# Substitutions in a minibinder against NADH-quinone oxidoreductase subunit E

The target, from Anaerocolumna NADH-quinone oxidoreductase subunit E: MKEQYEKLEELLDYYSDNYNNINSDQEAIKQLLHETQEIFDYLPADALQKISDKLDIKLSALSAFIKLIPQLKGENFKHKLTVCSGPRCGAKGGATILNAVEKELNVKPGKVTKDGTFLLVTQNCLKKCKTSPNIKIDEDIYHNVTVQNIPDIIKKYKK

The starting design, a 64-residue minibinder: SMYRRIAAAMEYFRMPAFLYRQMSESEARDRAKWYVKKAGLDPNDPKLVQEAFRQIMEEKRKAQ

This is the structural model for those sequences.
């Protein structure tokens, strides 16, 4: 577990050092995804999050490669729930909101809920978090979220 | 030996066979330097880099 993530960080350092603009090199991204899968035997969502954060590759692009390449084994989920947890968002209650979401979903960041409904991820907001705390579910953005309104927000996506 | 340490680094950061097949010589040179570093050896030593490159090319040959 911890060793696998240390391996991933070392692998990401290689790509960071050897590719000036990896976003223009689809073959390098595909190669990275295959090497990441060698570390974990599949592509955990939190590993994809680390790739996205380190190399500035959109999660949607990584997801698209996984859908197109049959050998790549992604996780299955219905909705992606993102909590902003960067230093600015954390200082304004983002950490409290993350904890409340973890309790409501009964999962840790990087994991899919038992019923397959949600993938929980975190994202660093390094610039302007004027409406913090924010939650994003798929393409829907919820601003100024409180602990009290989290269950109602999540309920909209359960069936 | 230093050569066995390079081989151990390659096994620790193993690539699937098809990636060895499609890897260009330039990519293999870059990866060779990285494996020397991961083995705890001097990545600027041309003899060590050449040996790591030789081991990568052997994996590439096996993958054919």

The site on the target is mostly helical. It combines acidic residues (Glu3, Glu10, Glu27, Glu35, Glu38) with Lys7, nonpolar Leu11, aromatic Tyr14, Tyr15 and Tyr19, and polar Asn18, Gln31 and His34. Every structure and binding effect described here is a computational prediction, not a measurement.

## 1. Q22Y

Q: Binder Gln22, in helix 2, has no steady contact with the target. Is the Q22Y variant predicted to bind worse than the starting design?

A: Yes, far worse, and it cannot be placed confidently on the target. The contacts do not explain why. Gln22 stays.

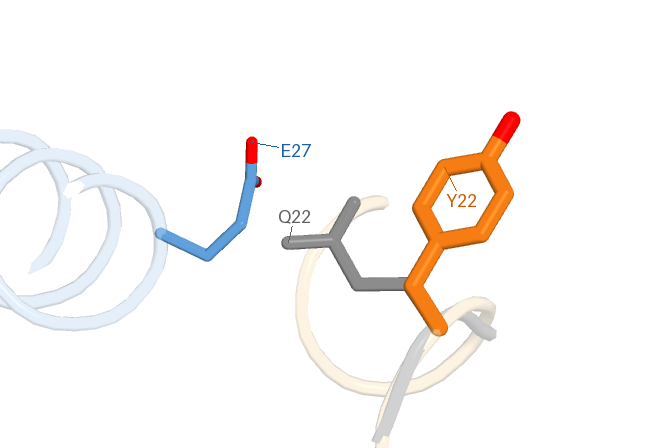
Q22Y overlaid on the earlier pose near target Glu27, with the old side chain gray, the new one orange and target residues blue. Throughout, dashed lines are the polar contacts of just the one model drawn; only those that persist from model to model count as bonds in the text.

## 2. A63L

Q: Binder Ala63, in helix 4, also lacks a steady target contact. With A63L, is the binder predicted to become less sticky?

A: Yes, much less sticky in the prediction, with no reliable bound arrangement. Leucine adds nonpolar bulk near the chain's end, but the contacts again offer no explanation. Ala63 stays.

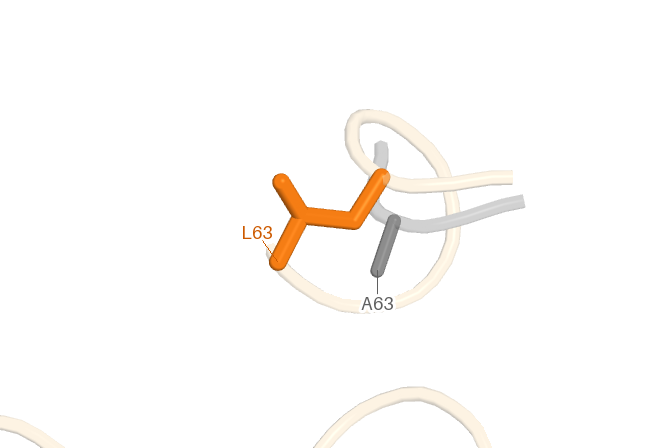
A63L, with no target residue close enough to be drawn.

## 3. Y12N

Q: Binder Tyr12, in helix 1, hydrogen-bonds to target Glu3 and lies against target Lys7, with which it also forms a backbone hydrogen bond. Does Y12N compromise predicted binding?

A: Yes, severely, and the binder's position becomes uncertain. Asparagine can form hydrogen bonds, but it probably lacks the reach and broad ring surface needed to engage both target residues. Tyr12 stays.

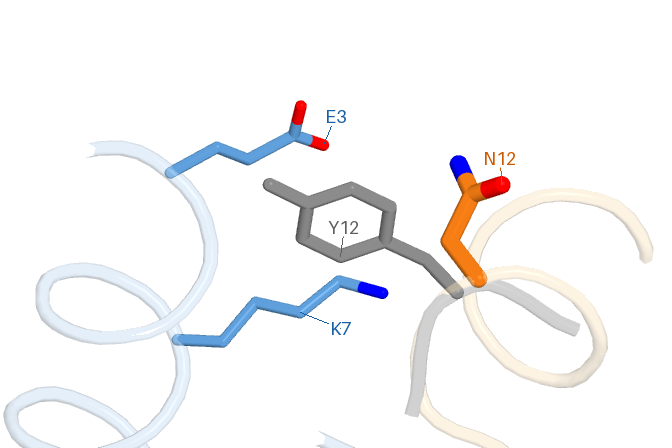
Y12N overlaid on the earlier pose, with target Glu3 and Lys7.

## 4. F13D

Q: Binder Phe13, in the loop after helix 1, rests against target Lys7 and Glu10. Where does F13D land in predicted binding relative to the best design so far?

A: Far below it, with no dependable model of the complex. Aspartate likely gives up nonpolar packing on those long side chains while bringing a negative charge near target Glu10. Phe13 stays.

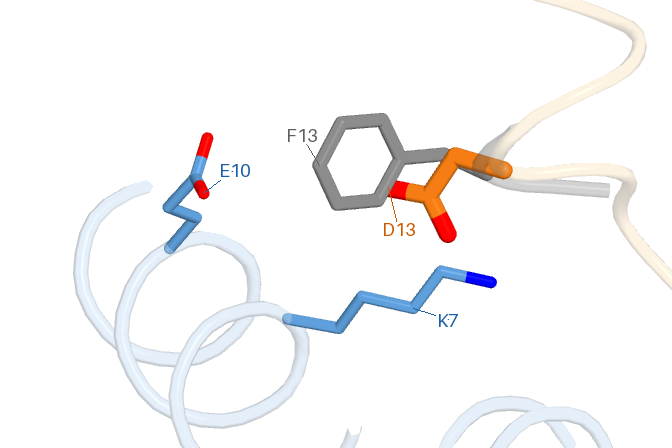
F13D overlaid on the earlier pose, with target Lys7 and Glu10.

## 5. P16H

Q: Binder Pro16, in the same loop, sits against target Glu38. Does P16H affect predicted binding?

A: It seems to: predicted binding weakens sharply, and no clear placement emerges. Proline restricts the backbone, so it may hold the loop in a shape that the larger, more flexible histidine cannot maintain. Pro16 stays.

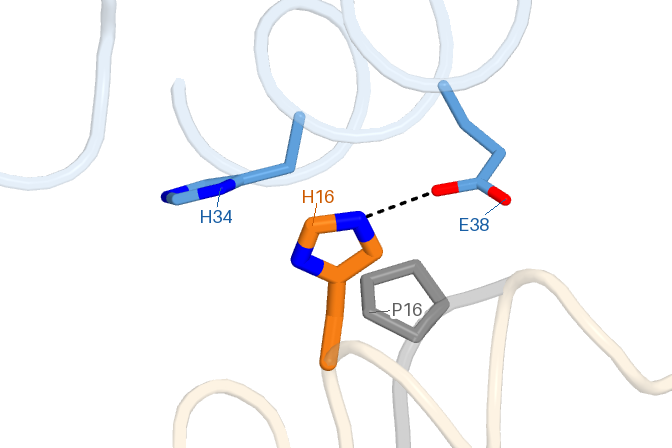
P16H with target His34 and Glu38.

## 6. W34F

Q: Binder Trp34, in helix 3, packs against target Leu11 and Tyr14. Is W34F predicted to make the binder stickier?

A: No, it is predicted to be far less sticky, and its docking is uncertain. Phenylalanine is still aromatic, but its single ring probably covers this nonpolar patch less fully than tryptophan's fused rings. Trp34 stays.

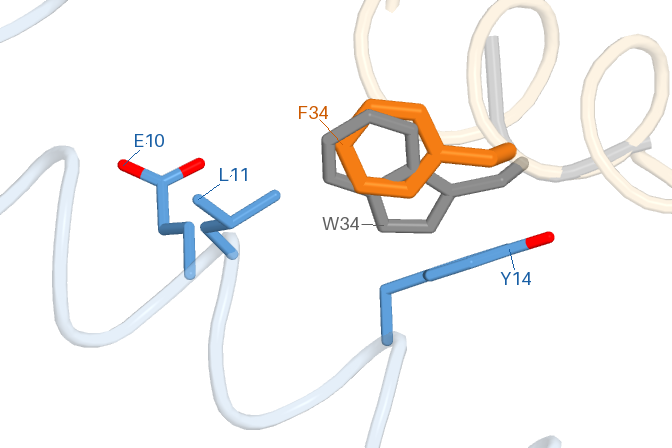
W34F overlaid on the earlier pose, with target Glu10, Leu11 and Tyr14.

## 7. F18H

Q: Binder Phe18, in helix 2, lies against target His34. Is the F18H variant predicted to bind worse than the best design so far?

A: No, it is predicted to bind better. Binder His18 keeps the packing against target His34 and adds a hydrogen bond to it, while binder Leu19 now touches that histidine too. The likely advantage is a ring that offers both a flat surface and nitrogens able to pair with a polar partner. F18H is carried forward.

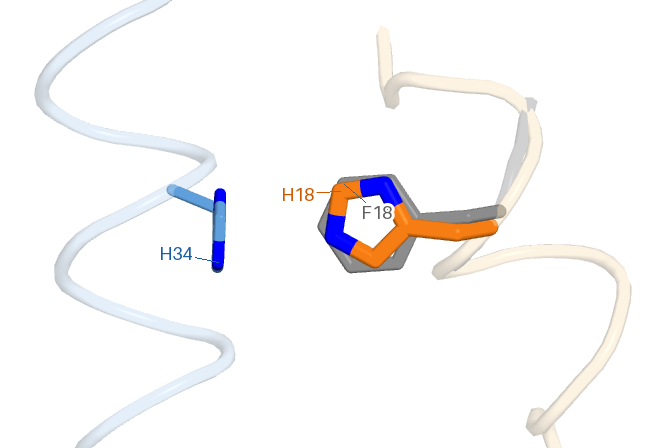
F18H with target His34.

## 8. W34Y

Q: Binder Trp34 covers target Leu11 and Tyr14 from helix 3. With W34Y added to the F18H design, is the binder predicted to become less sticky?

A: Yes, the prediction is much less sticky, with no trustworthy bound position. Tyrosine fares poorly just as phenylalanine does, which suggests that a hydroxyl cannot make up for tryptophan's size and shape. Trp34 stays.

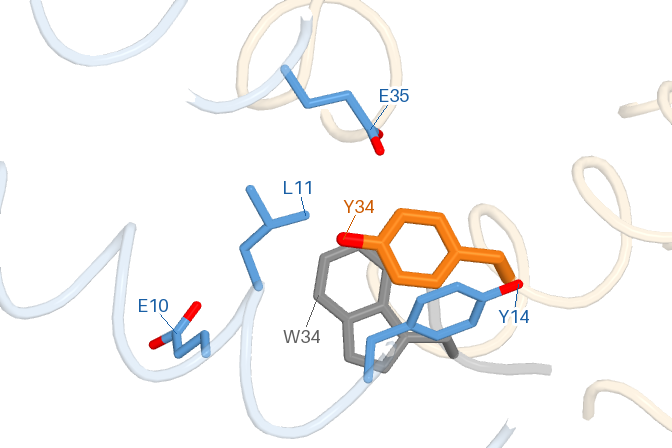
W34Y with target Glu10, Leu11, Tyr14 and Glu35.

## 9. D30N

Q: In the best design so far, binder Asp30, in helix 3, leans on target Tyr14. Does D30N compromise predicted binding?

A: It doesn't; it strengthens predicted binding. Binder Asn30 touches both target Tyr14 and Asn18, and binder Arg31 gains a hydrogen bond to target Tyr14. Asparagine keeps nearly the same shape without the negative charge, which may suit this acidic site and let the neighbouring arginine settle differently. D30N is carried forward alongside F18H.

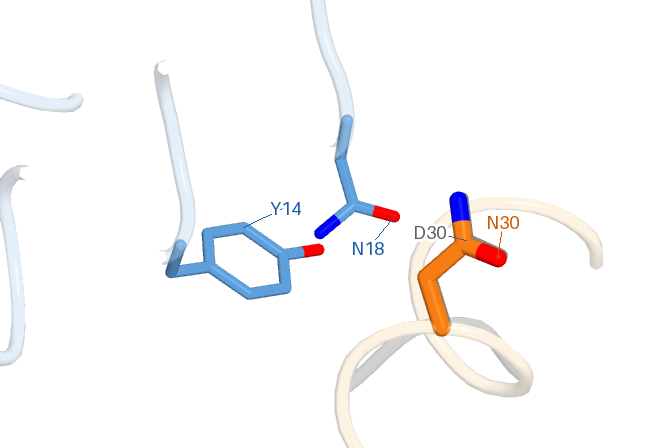
D30N with target Tyr14 and Asn18.

## 10. R31G

Q: Binder Arg31, in helix 3, hydrogen-bonds to target Tyr14 and Tyr15, packs against the former and forms a salt bridge with target Glu35. Where does R31G land in predicted binding relative to the best design so far?

A: Far below it, and the complex cannot be modelled with confidence. Glycine has no side chain to make these contacts, and its flexibility may also loosen the helix. Arg31 stays.

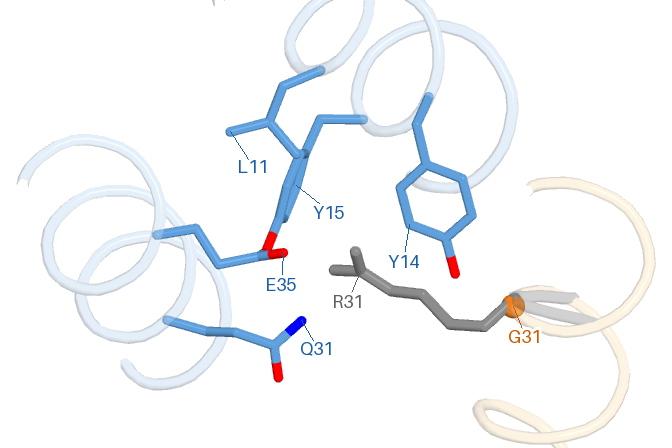
R31G overlaid on the earlier pose, with target Leu11, Tyr14, Tyr15, Gln31 and Glu35.

## 11. R14K

Q: Binder Arg14, in the loop after helix 1, forms a salt bridge with target Glu38. Does R14K affect predicted binding?

A: It doesn't appear to. Binder Lys14 only grazes target Glu38, and binder Lys38 loses its packing against target Glu10. Lysine keeps the positive charge without the close pairing, so this bridge may contribute little. Arg14 stays.

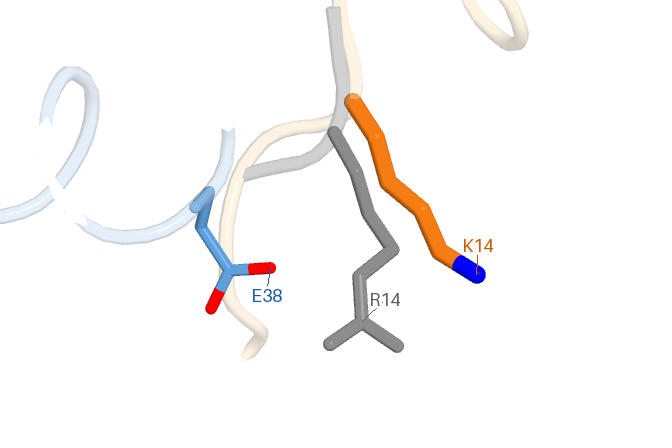
R14K with target Glu38.

## 12. R14E

Q: R14E reverses the charge of the binder loop residue that pairs with target Glu38. Is it predicted to make the binder stickier?

A: No, about equally sticky in the prediction. Binder Glu14 puts a negative charge close to target Glu38, and binder Tyr12 loses its hydrogen bond to target Glu3. The contacts do not explain this tolerance, though water may screen the repulsion. Arg14 stays.

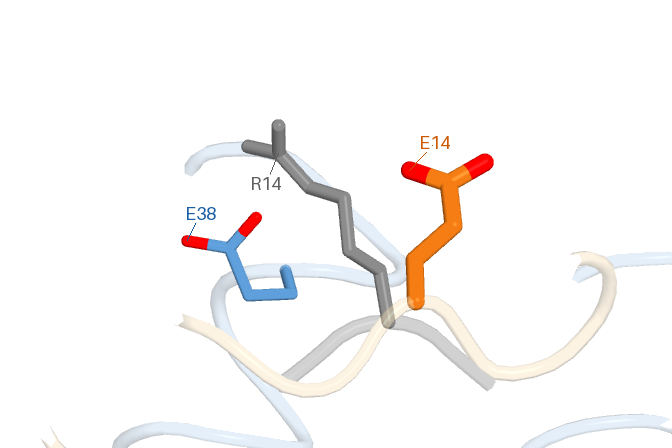
R14E with target Glu38.

## 13. F13M

Q: Binder Phe13 presses its ring against target Lys7 and Glu10 from the loop. Is the F13M variant predicted to bind worse than the best design so far?

A: No, the predictions are comparable. Binder Met13 packs against target Lys7 and Leu11. Binder Tyr12 loses its hydrogen bond to target Glu3, and binder Lys38 its packing against target Glu10. Together with F13D, this suggests that the position needs nonpolar bulk but not necessarily a ring. Phe13 stays.

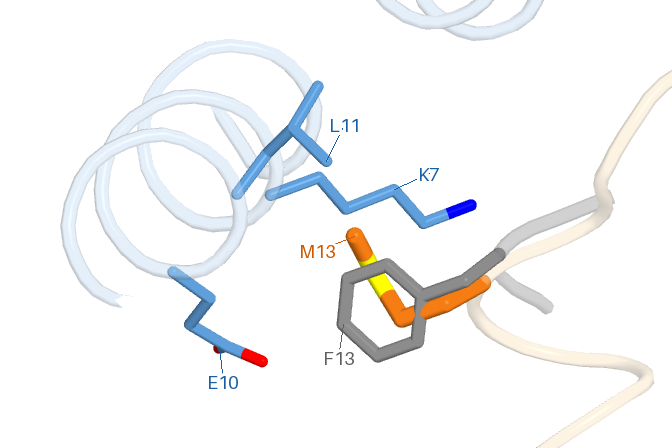
F13M with target Lys7, Glu10 and Leu11.

## 14. L19V

Q: Binder Leu19, in helix 2, nestles against target Gln31, His34 and Glu35. With L19V, is the binder predicted to become less sticky?

A: No, it is modelled as about equally sticky. Valine still meets target Gln31 and His34 but no longer reaches Glu35. A shorter nonpolar side chain apparently preserves enough packing. Leu19 stays.

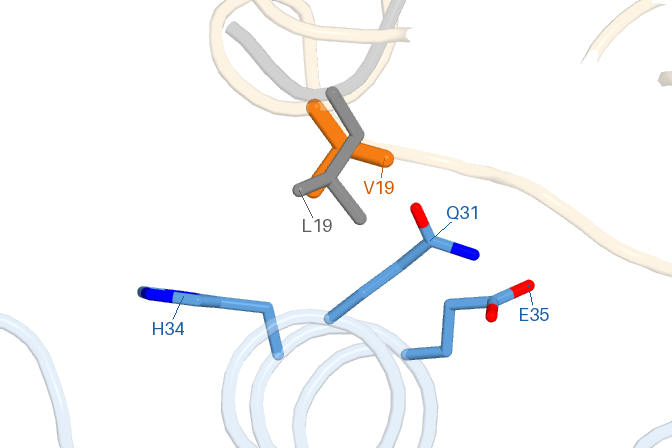
L19V with target Gln31, His34 and Glu35.

## 15. Q22N

Q: In the best design so far, binder Gln22, in helix 2, just brushes target Glu27 and Gln31. Does Q22N compromise predicted binding?

A: No, predicted binding is essentially intact. The shorter asparagine makes no lasting target contact, so those light touches seem dispensable. The trouble with Q22Y may therefore lie in adding a bulky ring more than in losing glutamine. Gln22 stays.

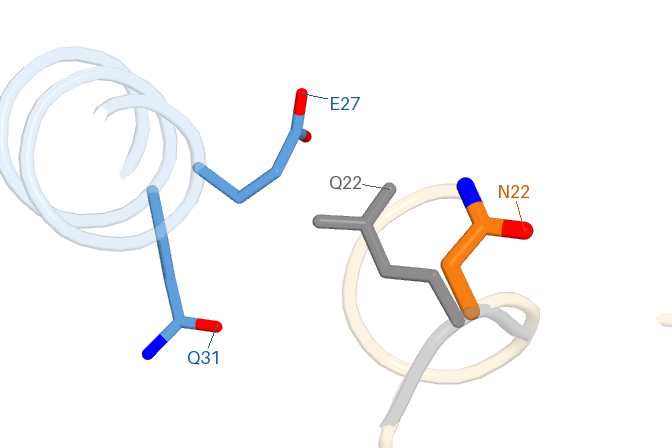
Q22N with target Glu27 and Gln31.

## 16. R31E

Q: From helix 3, binder Arg31 engages target Tyr14 and Tyr15 and pairs its charge with target Glu35. Where does R31E land in predicted binding relative to the best design so far?

A: Far below it, with no convincing placement. Glutamate probably repels target Glu35 and cannot reproduce arginine's contacts with the tyrosines. Since uncharged glycine also fares badly, losing arginine's interactions may be enough to explain both results. Arg31 stays.

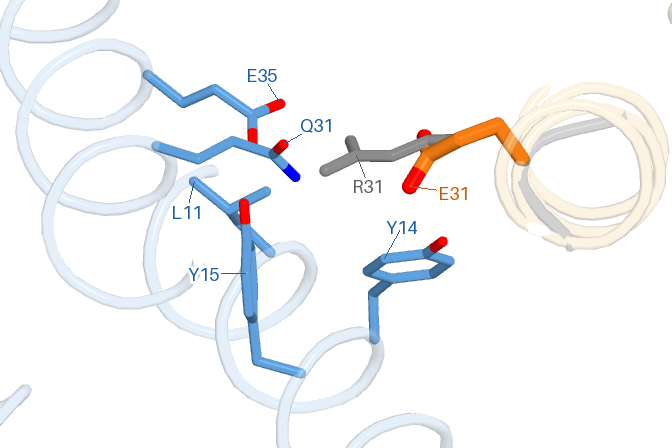
R31E overlaid on the earlier pose, with target Leu11, Tyr14, Tyr15, Gln31 and Glu35.

## 17. R14G

Q: R14G removes the binder loop side chain that bridges to target Glu38. Does it affect predicted binding?

A: It doesn't appear to. Glycine makes only glancing contact with target Glu38. With lysine, glutamate and glycine all tolerated, neither charge nor length seems to matter much here. Arg14 stays.

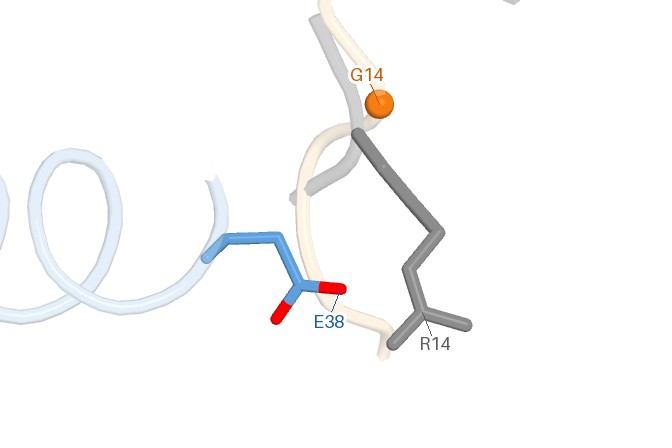
R14G with target Glu38.

## 18. E27F

Q: Binder Glu27, in helix 3, hydrogen-bonds to target Tyr14, Tyr19 and Gln31, and also lies against target Tyr14. Is E27F predicted to make the binder stickier?

A: No, far less sticky in the prediction. Phenylalanine packs only against target Gln31. Binder Asn30 loses its contacts with target Tyr14 and Asn18, and binder Arg31 loses its hydrogen bond to target Tyr14. The ring cannot replace glutamate's hydrogen bonds, and its bulk probably disturbs how this part of the helix sits. Binder Glu27 stays.

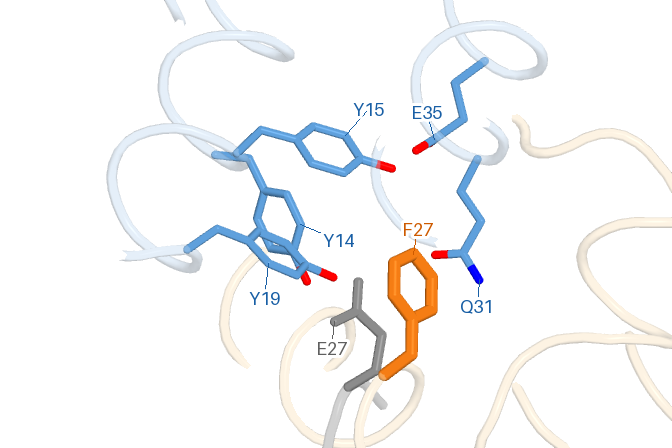
E27F with target Tyr14, Tyr15, Tyr19, Gln31 and Glu35.

## The final design

The best design overall carries F18H and D30N, and is predicted to bind far better than the start, with a confidently modelled interface.

Its sequence: SMYRRIAAAMEYFRMPAHLYRQMSESEARNRAKWYVKKAGLDPNDPKLVQEAFRQIMEEKRKAQ

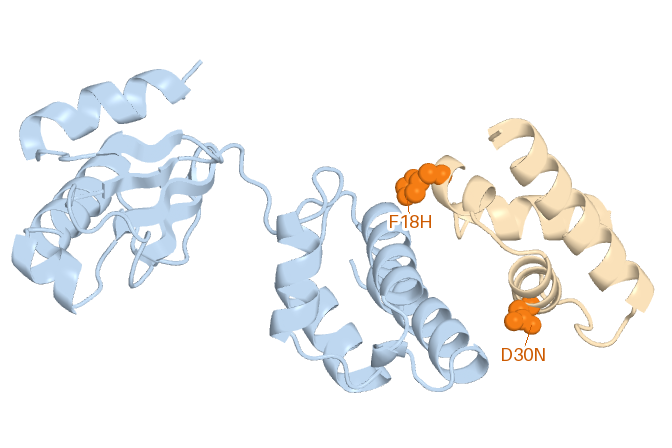
The whole final complex, with the target pale blue, the binder pale orange and the side chains changed by F18H and D30N as orange spheres.

## What this target wants from a binder

The predictions favor a binder whose helix 3 fits closely around target Tyr14. Binder position 34 calls for tryptophan over target Leu11 and Tyr14, and position 31 for arginine, reaching target Tyr14, Tyr15 and Glu35. Binder position 27 suits a hydrogen-bonding glutamate, while position 30 does better with neutral asparagine than with aspartate.

Elsewhere on the binder, they favor tyrosine at 12, a sizeable nonpolar side chain such as phenylalanine or methionine at 13, and proline at 16. Histidine at 18 supplies both packing and a hydrogen bond to target His34. Leucine or valine serves at binder position 19, and glutamine or asparagine at 22. Position 14 accepts every replacement tried, so a salt bridge in a model need not be an important one.

The predictions argue against smaller aromatic rings at binder position 34, glycine or glutamate at 31, phenylalanine at 27, asparagine at 12, aspartate at 13 and histidine at 16. They also disfavor tyrosine at 22 and leucine at 63, so a position without steady target contacts is not automatically a safe place to add bulk.